# A nanobody against a sulfur carrier protein

A lone lysine on a helix stood out in a site otherwise built from strands and loops. The target was the sulfur carrier protein of Bizionia paragorgiae, and the binder was a nanobody (VHH). All structures and outcomes here were computed predictions, and none was measured at the bench.

Target sequence: MITITVNEKKHSFSHPITLLEVLNQLDSVQNGIAIAINNTIIQKRKWPETTLENNDDVLIITATQGG

Starting nanobody: EVQLVESGGGLVQAGDSLRLSCTASGRTSDILFPAWFRQAPGKEREFVSVINGRGGGSDYADSVRGRFSISADSAKNTVYLQMNSLKPEDTAVYYCAVILLLIRLSRRPREYYDHWGQGTQVTVSS

This is the structural model for those sequences.
């Protein structure tokens, strides 16, 4: 089990897990977003091969401008 | 506080190129994840590109990948969007936006862009 932060909320997953699998388990929208892990932008084509580690900080960036 | 000013928009023909600039002033050391968004008439604002200007990579919306390139010049507090092979469907107002580090201390999540420029019009005719 690993614990990561996604948009400042903690989530726990069985390890190993990829970024794409995290998005699928969270039912996240996958179009029109960008993602950073520990402030590094992860290109969409790399999401299926990017493995998360314990304490990773994931930021899902949306097109919504708030409110 | 941060001010963002976009420039470089205009009217061009399909297949042409344009380069947009976004220059930040004010407390620019707090800027996170400069990004470009666009809004076509009658459509919602959509993500175009994002960069981590400290070498943390970049990404693009699928509709522009391979045609657009984002870059940053931190010495000038400026982010660029190079737009190649423009199509009529790229017609939109393009906005530069940033997340400020200090917003993380508020109730707003840092993934929301809360500082936006005024926008620059790009019109691509066939």
């Amino acid at each position: 089990m690993i614990t990561i932060t996604v948009n400042e909320k903690k989530h726990s997953f069985s390890h190993p897990i990829t970024l794409l699998e995290v998005l699928n388990q969270l039912d996240s929208v996958q179009n029109g977003i960008a993602i950073a892990i520990n402030n590094t932008i992860i290109q969409k084509r790399k999401w299926p091969e990017t493995t998360l580690e314990n304490n990773d900080d994931v930021l899902i960036i949306t097109a919504t401008q708030g409110g | 506080e941060v001010q963002l000013v976009e420039s470089g928009g205009g009217l061009v023909q399909a297949g042409d190129s344009l380069r947009l600039s976004c220059t930040a002033s004010g407390r620019t050391s707090d800027i996170l994840f400069p990004a470009w968004f666009r809004q076509a008439p009658g459509k919602e604002r959509e993500f175009v590109s994002v960069i981590n200007g400290r070498g943390g990579g970049s990404d693009y919306a699928d509709s522009v990948r391979g045609r657009f390139s984002i870059s940053a010049d931190s010495a000038k507090n400026t982010v660029y969007l190079q737009m190649n092979s423009l199509k009529p469907e790229d017609t939109a107002v393009y906005y530069c936006a940033v997340i400020l580090l200090l917003i993380r201390l508020s109730r707003r999540p840092r993934e929301y862009y809360d500082h936006w420029g005024q926008g620059t019009q790009v019109t691509v005719s066939s």

Numbering ran sequentially along each chain, without an antibody scheme. That lysine, target K44, began in a salt bridge with binder framework residue D62. In CDR1, F33 lay against target A36, N39, I41, L59 and I61. CDR2 formed hydrogen bonds along the target from N39 to K44, while CDR3 reached target N7, D57, L59 and I61. Each mutant carried swaps in the binder and was compared with the parent sequence, the best design up to that point.

## The CDR2 hydrogen bonds and the aromatic side chains

N52R/R110G ranked far worse than the starting design. N52 had hydrogen-bonded to the backbone of target N39, and R110 had paired with target D57 while resting on target L59. The mutant could not be placed reliably on the target. Arginine may have been too long for the asparagine's place, and glycine could not form the salt bridge, but the two effects were not separated.

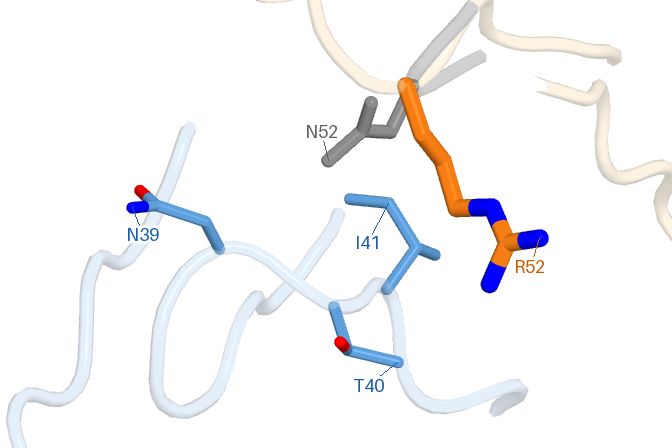
N52R beside target N39, T40 and I41, with the old side chain in gray, the new one in orange and target residues in blue. The close-ups each come from a single predicted structure, whose polar contacts are dashed; the text counts only contacts that most of the models share.

N52I/S58Y was a large predicted loss, again without a dependable binding geometry. Isoleucine had no polar group to take over the bond from N52 to target N39. S58 had bonded to target Q43 through its own backbone, which a tyrosine could in principle still do.

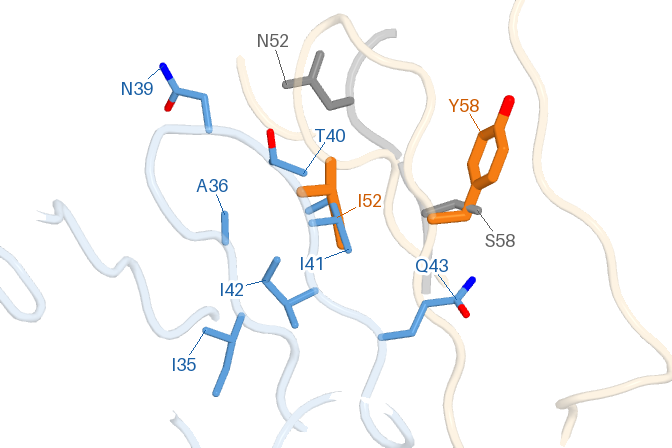
N52I/S58Y laid onto the parent's pose, near target N39, T40, I41 and Q43.

F33N/Y112R gave a much poorer predicted binder, whose position on the target was uncertain. F33 had covered the largely hydrophobic patch around target I41, L59 and I61, whereas Y112 had only grazed target T62 and T64. Trading the phenyl ring for a small polar amide therefore seemed the likelier cause.

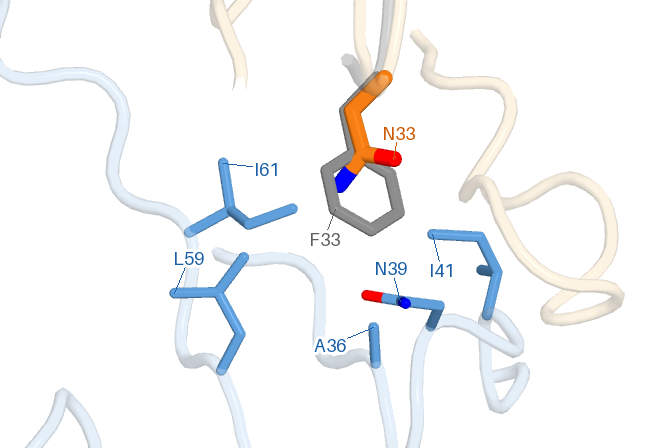
F33N laid onto the parent's pose, among target A36, N39, I41, L59 and I61.

D59N/Y113F was predicted to weaken binding sharply, and no trustworthy complex emerged. Binder D59 had leaned on target Q43 and hydrogen-bonded to the backbone of target K44, and Y113 had rested on target I61. Both swaps roughly preserved shape, which pointed to the missing charge or the missing hydroxyl.

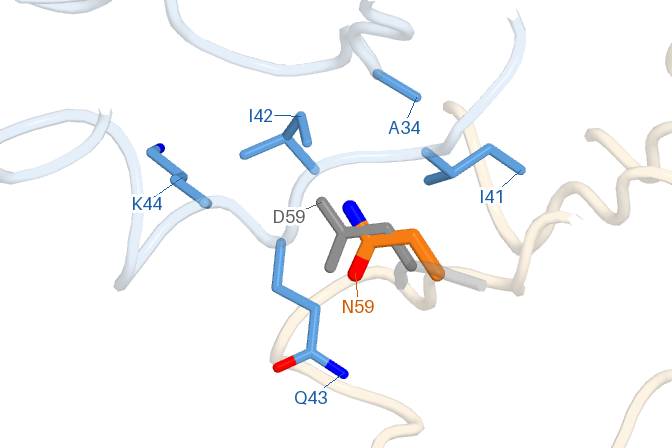
D59N next to target A34, Q43 and K44.

S58Y/Y113F ranked better and became the parent sequence. Y58 kept the backbone bond to target Q43, and F113 stayed on target I61, a nonpolar partner with no need for a hydroxyl. Elsewhere, binder R104 and Y112 settled against target L59, while E111 left target N7. Neither swap could be credited alone, but their success together suggested that N52I and D59N had done the damage in the earlier pairs.

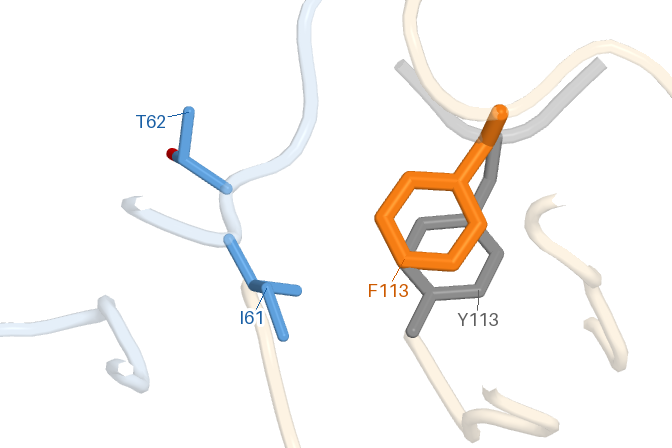
Y113F beside target I61 and T62.

G55D/G57S brought a predicted gain, and both swaps were carried forward. G55 had made no lasting contact, and G57 had only brushed target I41. Now D55 hydrogen-bonded to target T40, and S57 fitted against target T40 and I41, bonding to the latter's backbone. Binder Y58 gained a hydrogen bond to target Q43, although G56 lost its backbone pairing with target I41. Small polar side chains apparently made better use of this strand than glycines had.

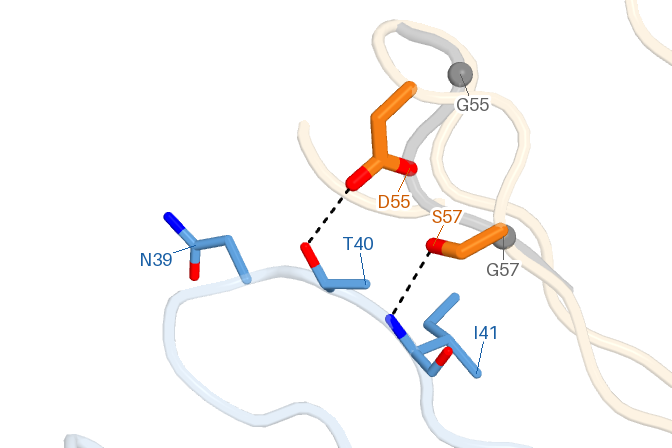
G55D and G57S along target N39, T40 and I41.

## CDR3 around target L59, and the flanks of CDR2

R104K/R110Y ranked about level with the parent sequence and was not kept. In that parent, R104 held the salt bridge to target D57, and R110 had no regular partner. K104 lost the bridge, while Y110 lay against target N7, E8 and L59 and bonded to the backbone of N7. The new contacts may simply have offset the lost one.

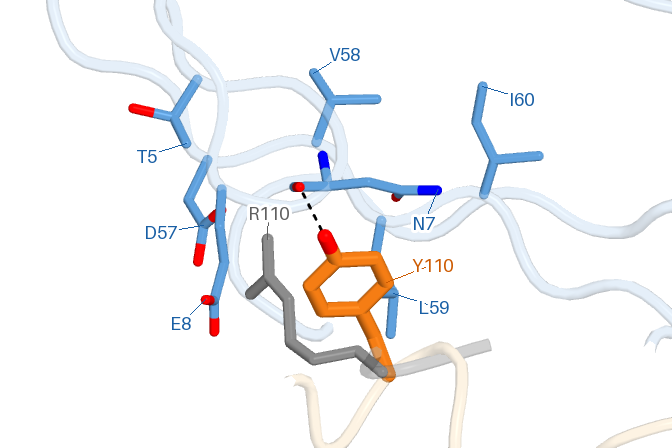
R110Y with target N7, E8, D57 and L59.

P34V/Y112L was predicted to strengthen binding and became the parent sequence. Y112 had by then lost any consistent hold on the target, whereas L112 nestled against target L59, I61 and Q65. A branched aliphatic side chain plausibly suited that mostly nonpolar surface. Binder position 34 made no stable contact before or after, though valine could have helped indirectly through neighbouring F33.

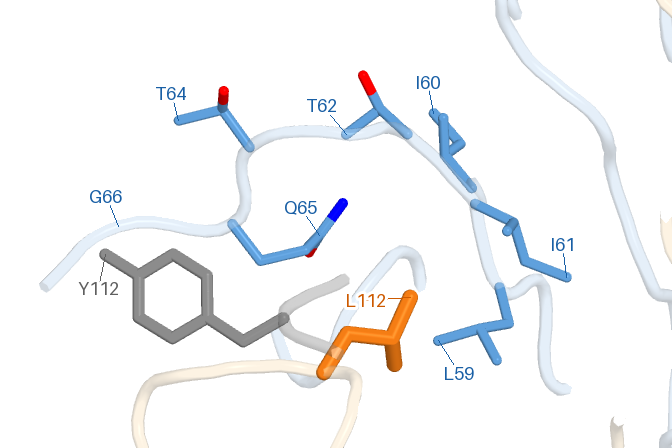
Y112L near target L59, I61, T62 and Q65.

Y58E/L101F left the ranking essentially unchanged, so the parent sequence stayed. E58 gave up the tyrosine's hydrogen bond and packing with target Q43, and merely skimmed target I41 and Q43. F101 lost the leucine's faint contact with target N39. The contacts did not explain why these losses cost so little.

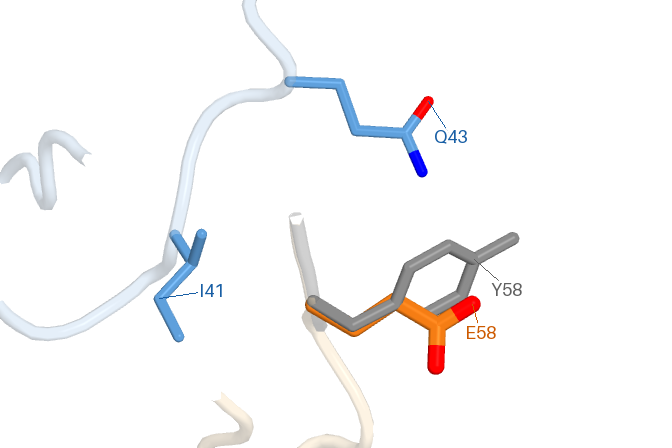
Y58E beside target I41 and Q43.

I51R/R110Y produced neither a predicted gain nor a loss and was set aside. Binder position 51 only grazed target I41 with either side chain, and Y110 lost the arginine's marginal contact with target Q65, this time without finding another. Binder F33 also slipped off target A36. Both swapped positions appeared peripheral to the interface.

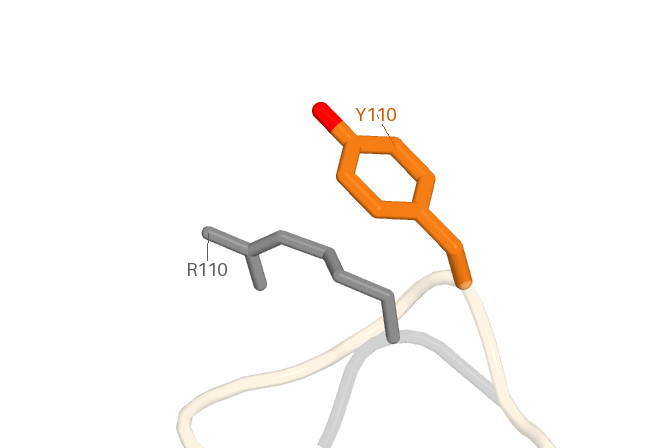
R110Y, with no target residue near enough to be drawn.

With R110F/L112G, the ranking held about steady and the parent sequence was retained. G112 gave up the leucine's packing on target L59, I61 and Q65, keeping only a trace of contact with Q65. Meanwhile F110 lay on target L59 and Q65, where arginine had scarcely reached the latter. One hydrophobic CDR3 side chain may have stood in for another.

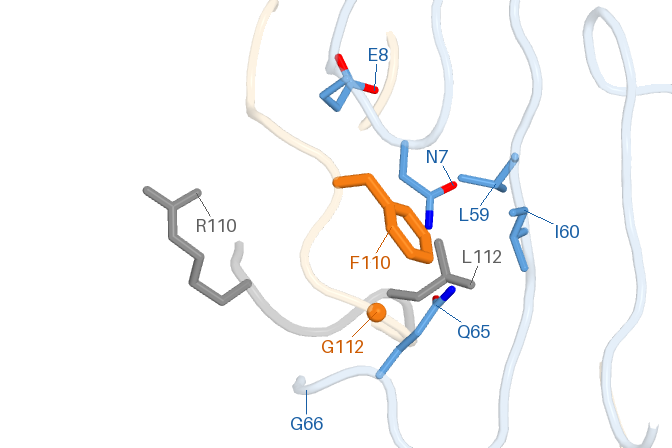
R110F/L112G near target L59, Q65 and G66, with the parent laid onto the mutant's pose.

D59E/R110I was a comparable predicted binder and was not carried forward. Binder E59 preserved both the contact with target Q43 and the bond to the backbone of target K44, and it also reached target A34. I110 lost the arginine's slight touch on target Q65. The longer acid seemed able to do the aspartate's job.

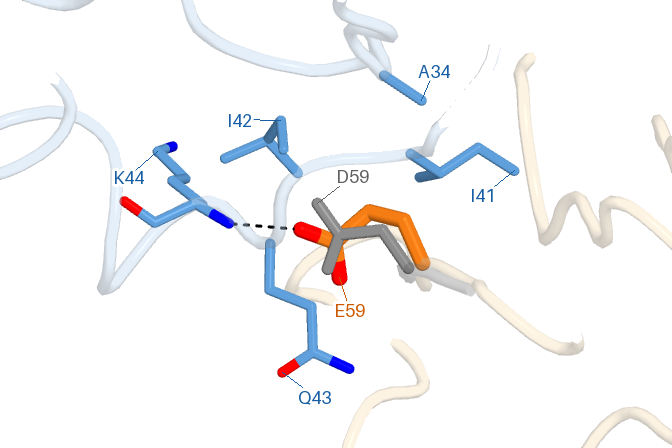
D59E next to target A34, Q43 and K44.

R108G/E111G made no appreciable difference to the ranking, and the parent sequence stood. G108 came just within reach of target E8, where R108 had had no settled partner, and position 111 brushed target Q65 before and after. These charged side chains had probably contributed little to the interface.

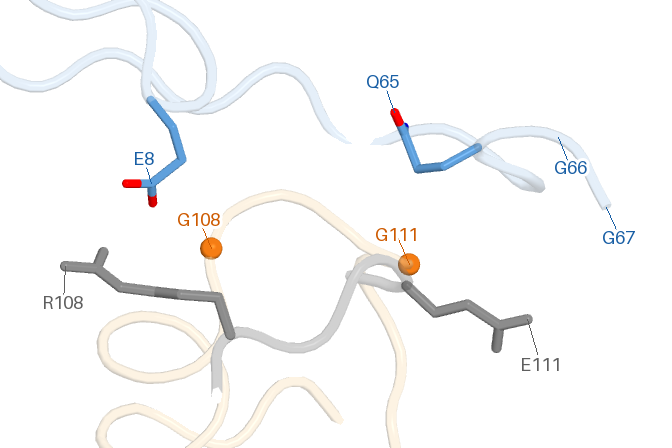
R108G and E111G near target E8, Q65, G66 and G67.

## CDR2 along target N39 to K44

D55H/D59V ranked far worse than the parent sequence. H55 rested on target N39 instead of bonding to target T40. V59 sat against target A34, I41 and Q43 but lost the bond to the backbone of K44, and a backbone bond gained between binder Y58 and target Q43 did not compensate. Taken with D59N and D59E, this suggested a preference for a carboxylate at binder position 59, although H55 may have shared the blame.

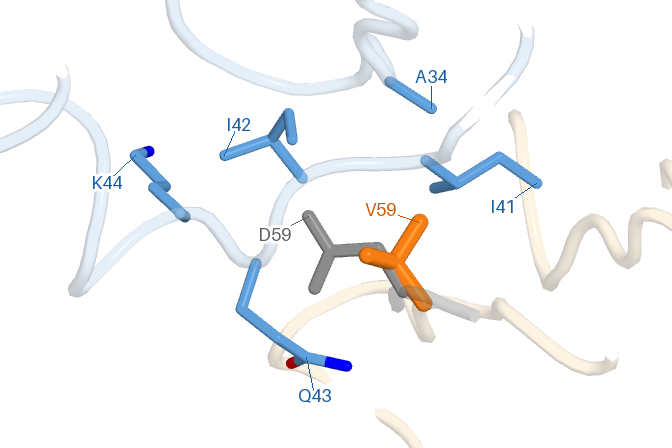
D59V among target A34, I41, Q43 and K44.

L32I/D55Q was predicted to leave binding much as it was, and was not adopted. I32 touched target N39 as leucine had, and Q55 kept the hydrogen bond to target T40 while also lying against it. Binder Y58 gained a backbone bond to target Q43, and F33 lost contact with target I61. At position 55, hydrogen bonding seemed to matter more than charge.

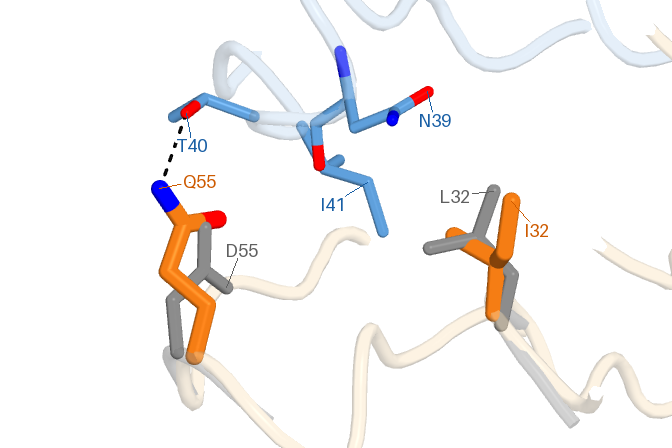
D55Q and L32I around target N39, T40 and I41.

N52H/S57F led to a large predicted loss. H52 still bonded to the backbone of target N39. F57 touched target T40 but lost the serine's packing and hydrogen bond with target I41, and binder D55 lost its bond to T40, though Y58 gained a backbone bond to target Q43. A bulky ring at position 57 probably disturbed this polar network, but a cost from histidine could not be excluded.

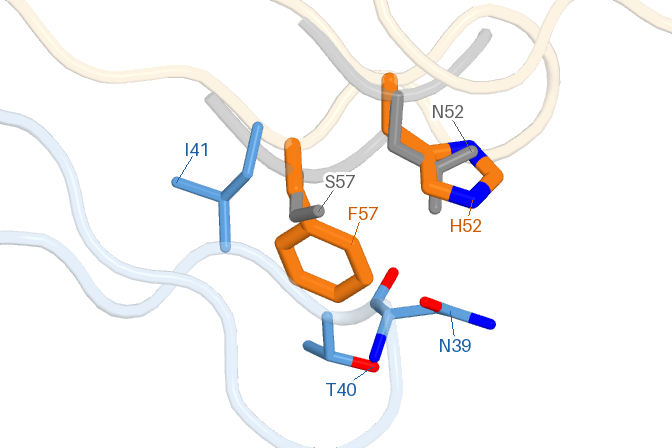
S57F and N52H beside target N39, T40 and I41.

## CDR3 and the target's C-terminal stretch

L32I/R110P ranked on a par with the parent sequence, which remained in place. I32 again preserved the contact with target N39. P110 lightly touched target Q65 and G66, much as arginine had touched Q65. Tolerance even of proline suggested that this parent asked little of position 110.

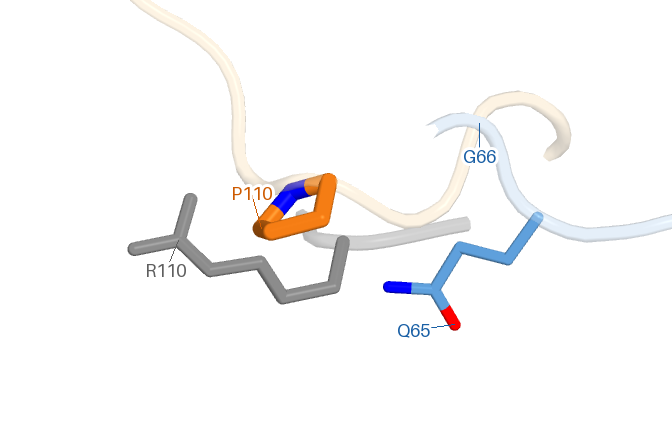
R110P near target Q65 and G66.

I99R/L102G was a better predicted binder and became the parent sequence. I99 had hardly reached target L59, whereas R99 lay against it, perhaps because of its longer side chain. Position 102 had no persistent contact in either form. Binder F47 and V50 also gained contact with target I61, and Y58 gained a backbone bond to target Q43. The nanobody may have seated itself more closely, through either swap or both.

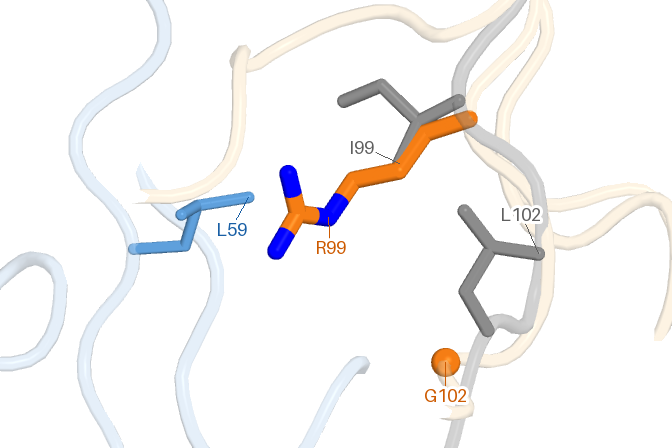
I99R and L102G with target L59.

## The whole interface

The best design overall was S58Y/Y113F/G55D/G57S/P34V/Y112L/I99R/L102G. It ranked far better than the starting nanobody, and its interface was predicted with confidence.

Final nanobody: EVQLVESGGGLVQAGDSLRLSCTASGRTSDILFVAWFRQAPGKEREFVSVINGRDGSYDYADSVRGRFSISADSAKNTVYLQMNSLKPEDTAVYYCAVRLLGIRLSRRPRELFDHWGQGTQVTVSS

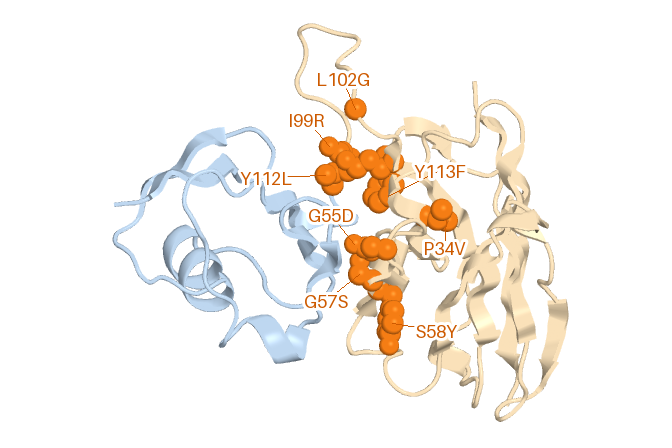
The final complex, with the target in pale blue, the binder in pale orange and side chains that differ from the start as orange spheres.

The predictions favored a binder that covered the target's hydrophobic strand residues A34, A36, I41, L59 and I61. Binder F33, F47, V50, L112 and F113 supplied aromatic and aliphatic cover, joined by the long side chain of R99. Around this patch, binder L32 met target N39, binder D62 paired with target K44, and binder R45 bonded to the backbone of target A63.

They also favored a polar CDR2 along target N39 to K44. That meant asparagine at binder position 52, a hydrogen-bonding aspartate or glutamine at 55, a small serine at 57, and aspartate or glutamate at 59. Binder positions 51, 108, 110 and 111 accepted very different side chains in the later parents, without predicted benefit.

The swaps to avoid, by these predictions, were a small polar residue in place of binder F33, replacement of N52, a bulky ring at position 57 and loss of the acid at position 59. Because every swap came with a partner, each of these preferences remained an inference.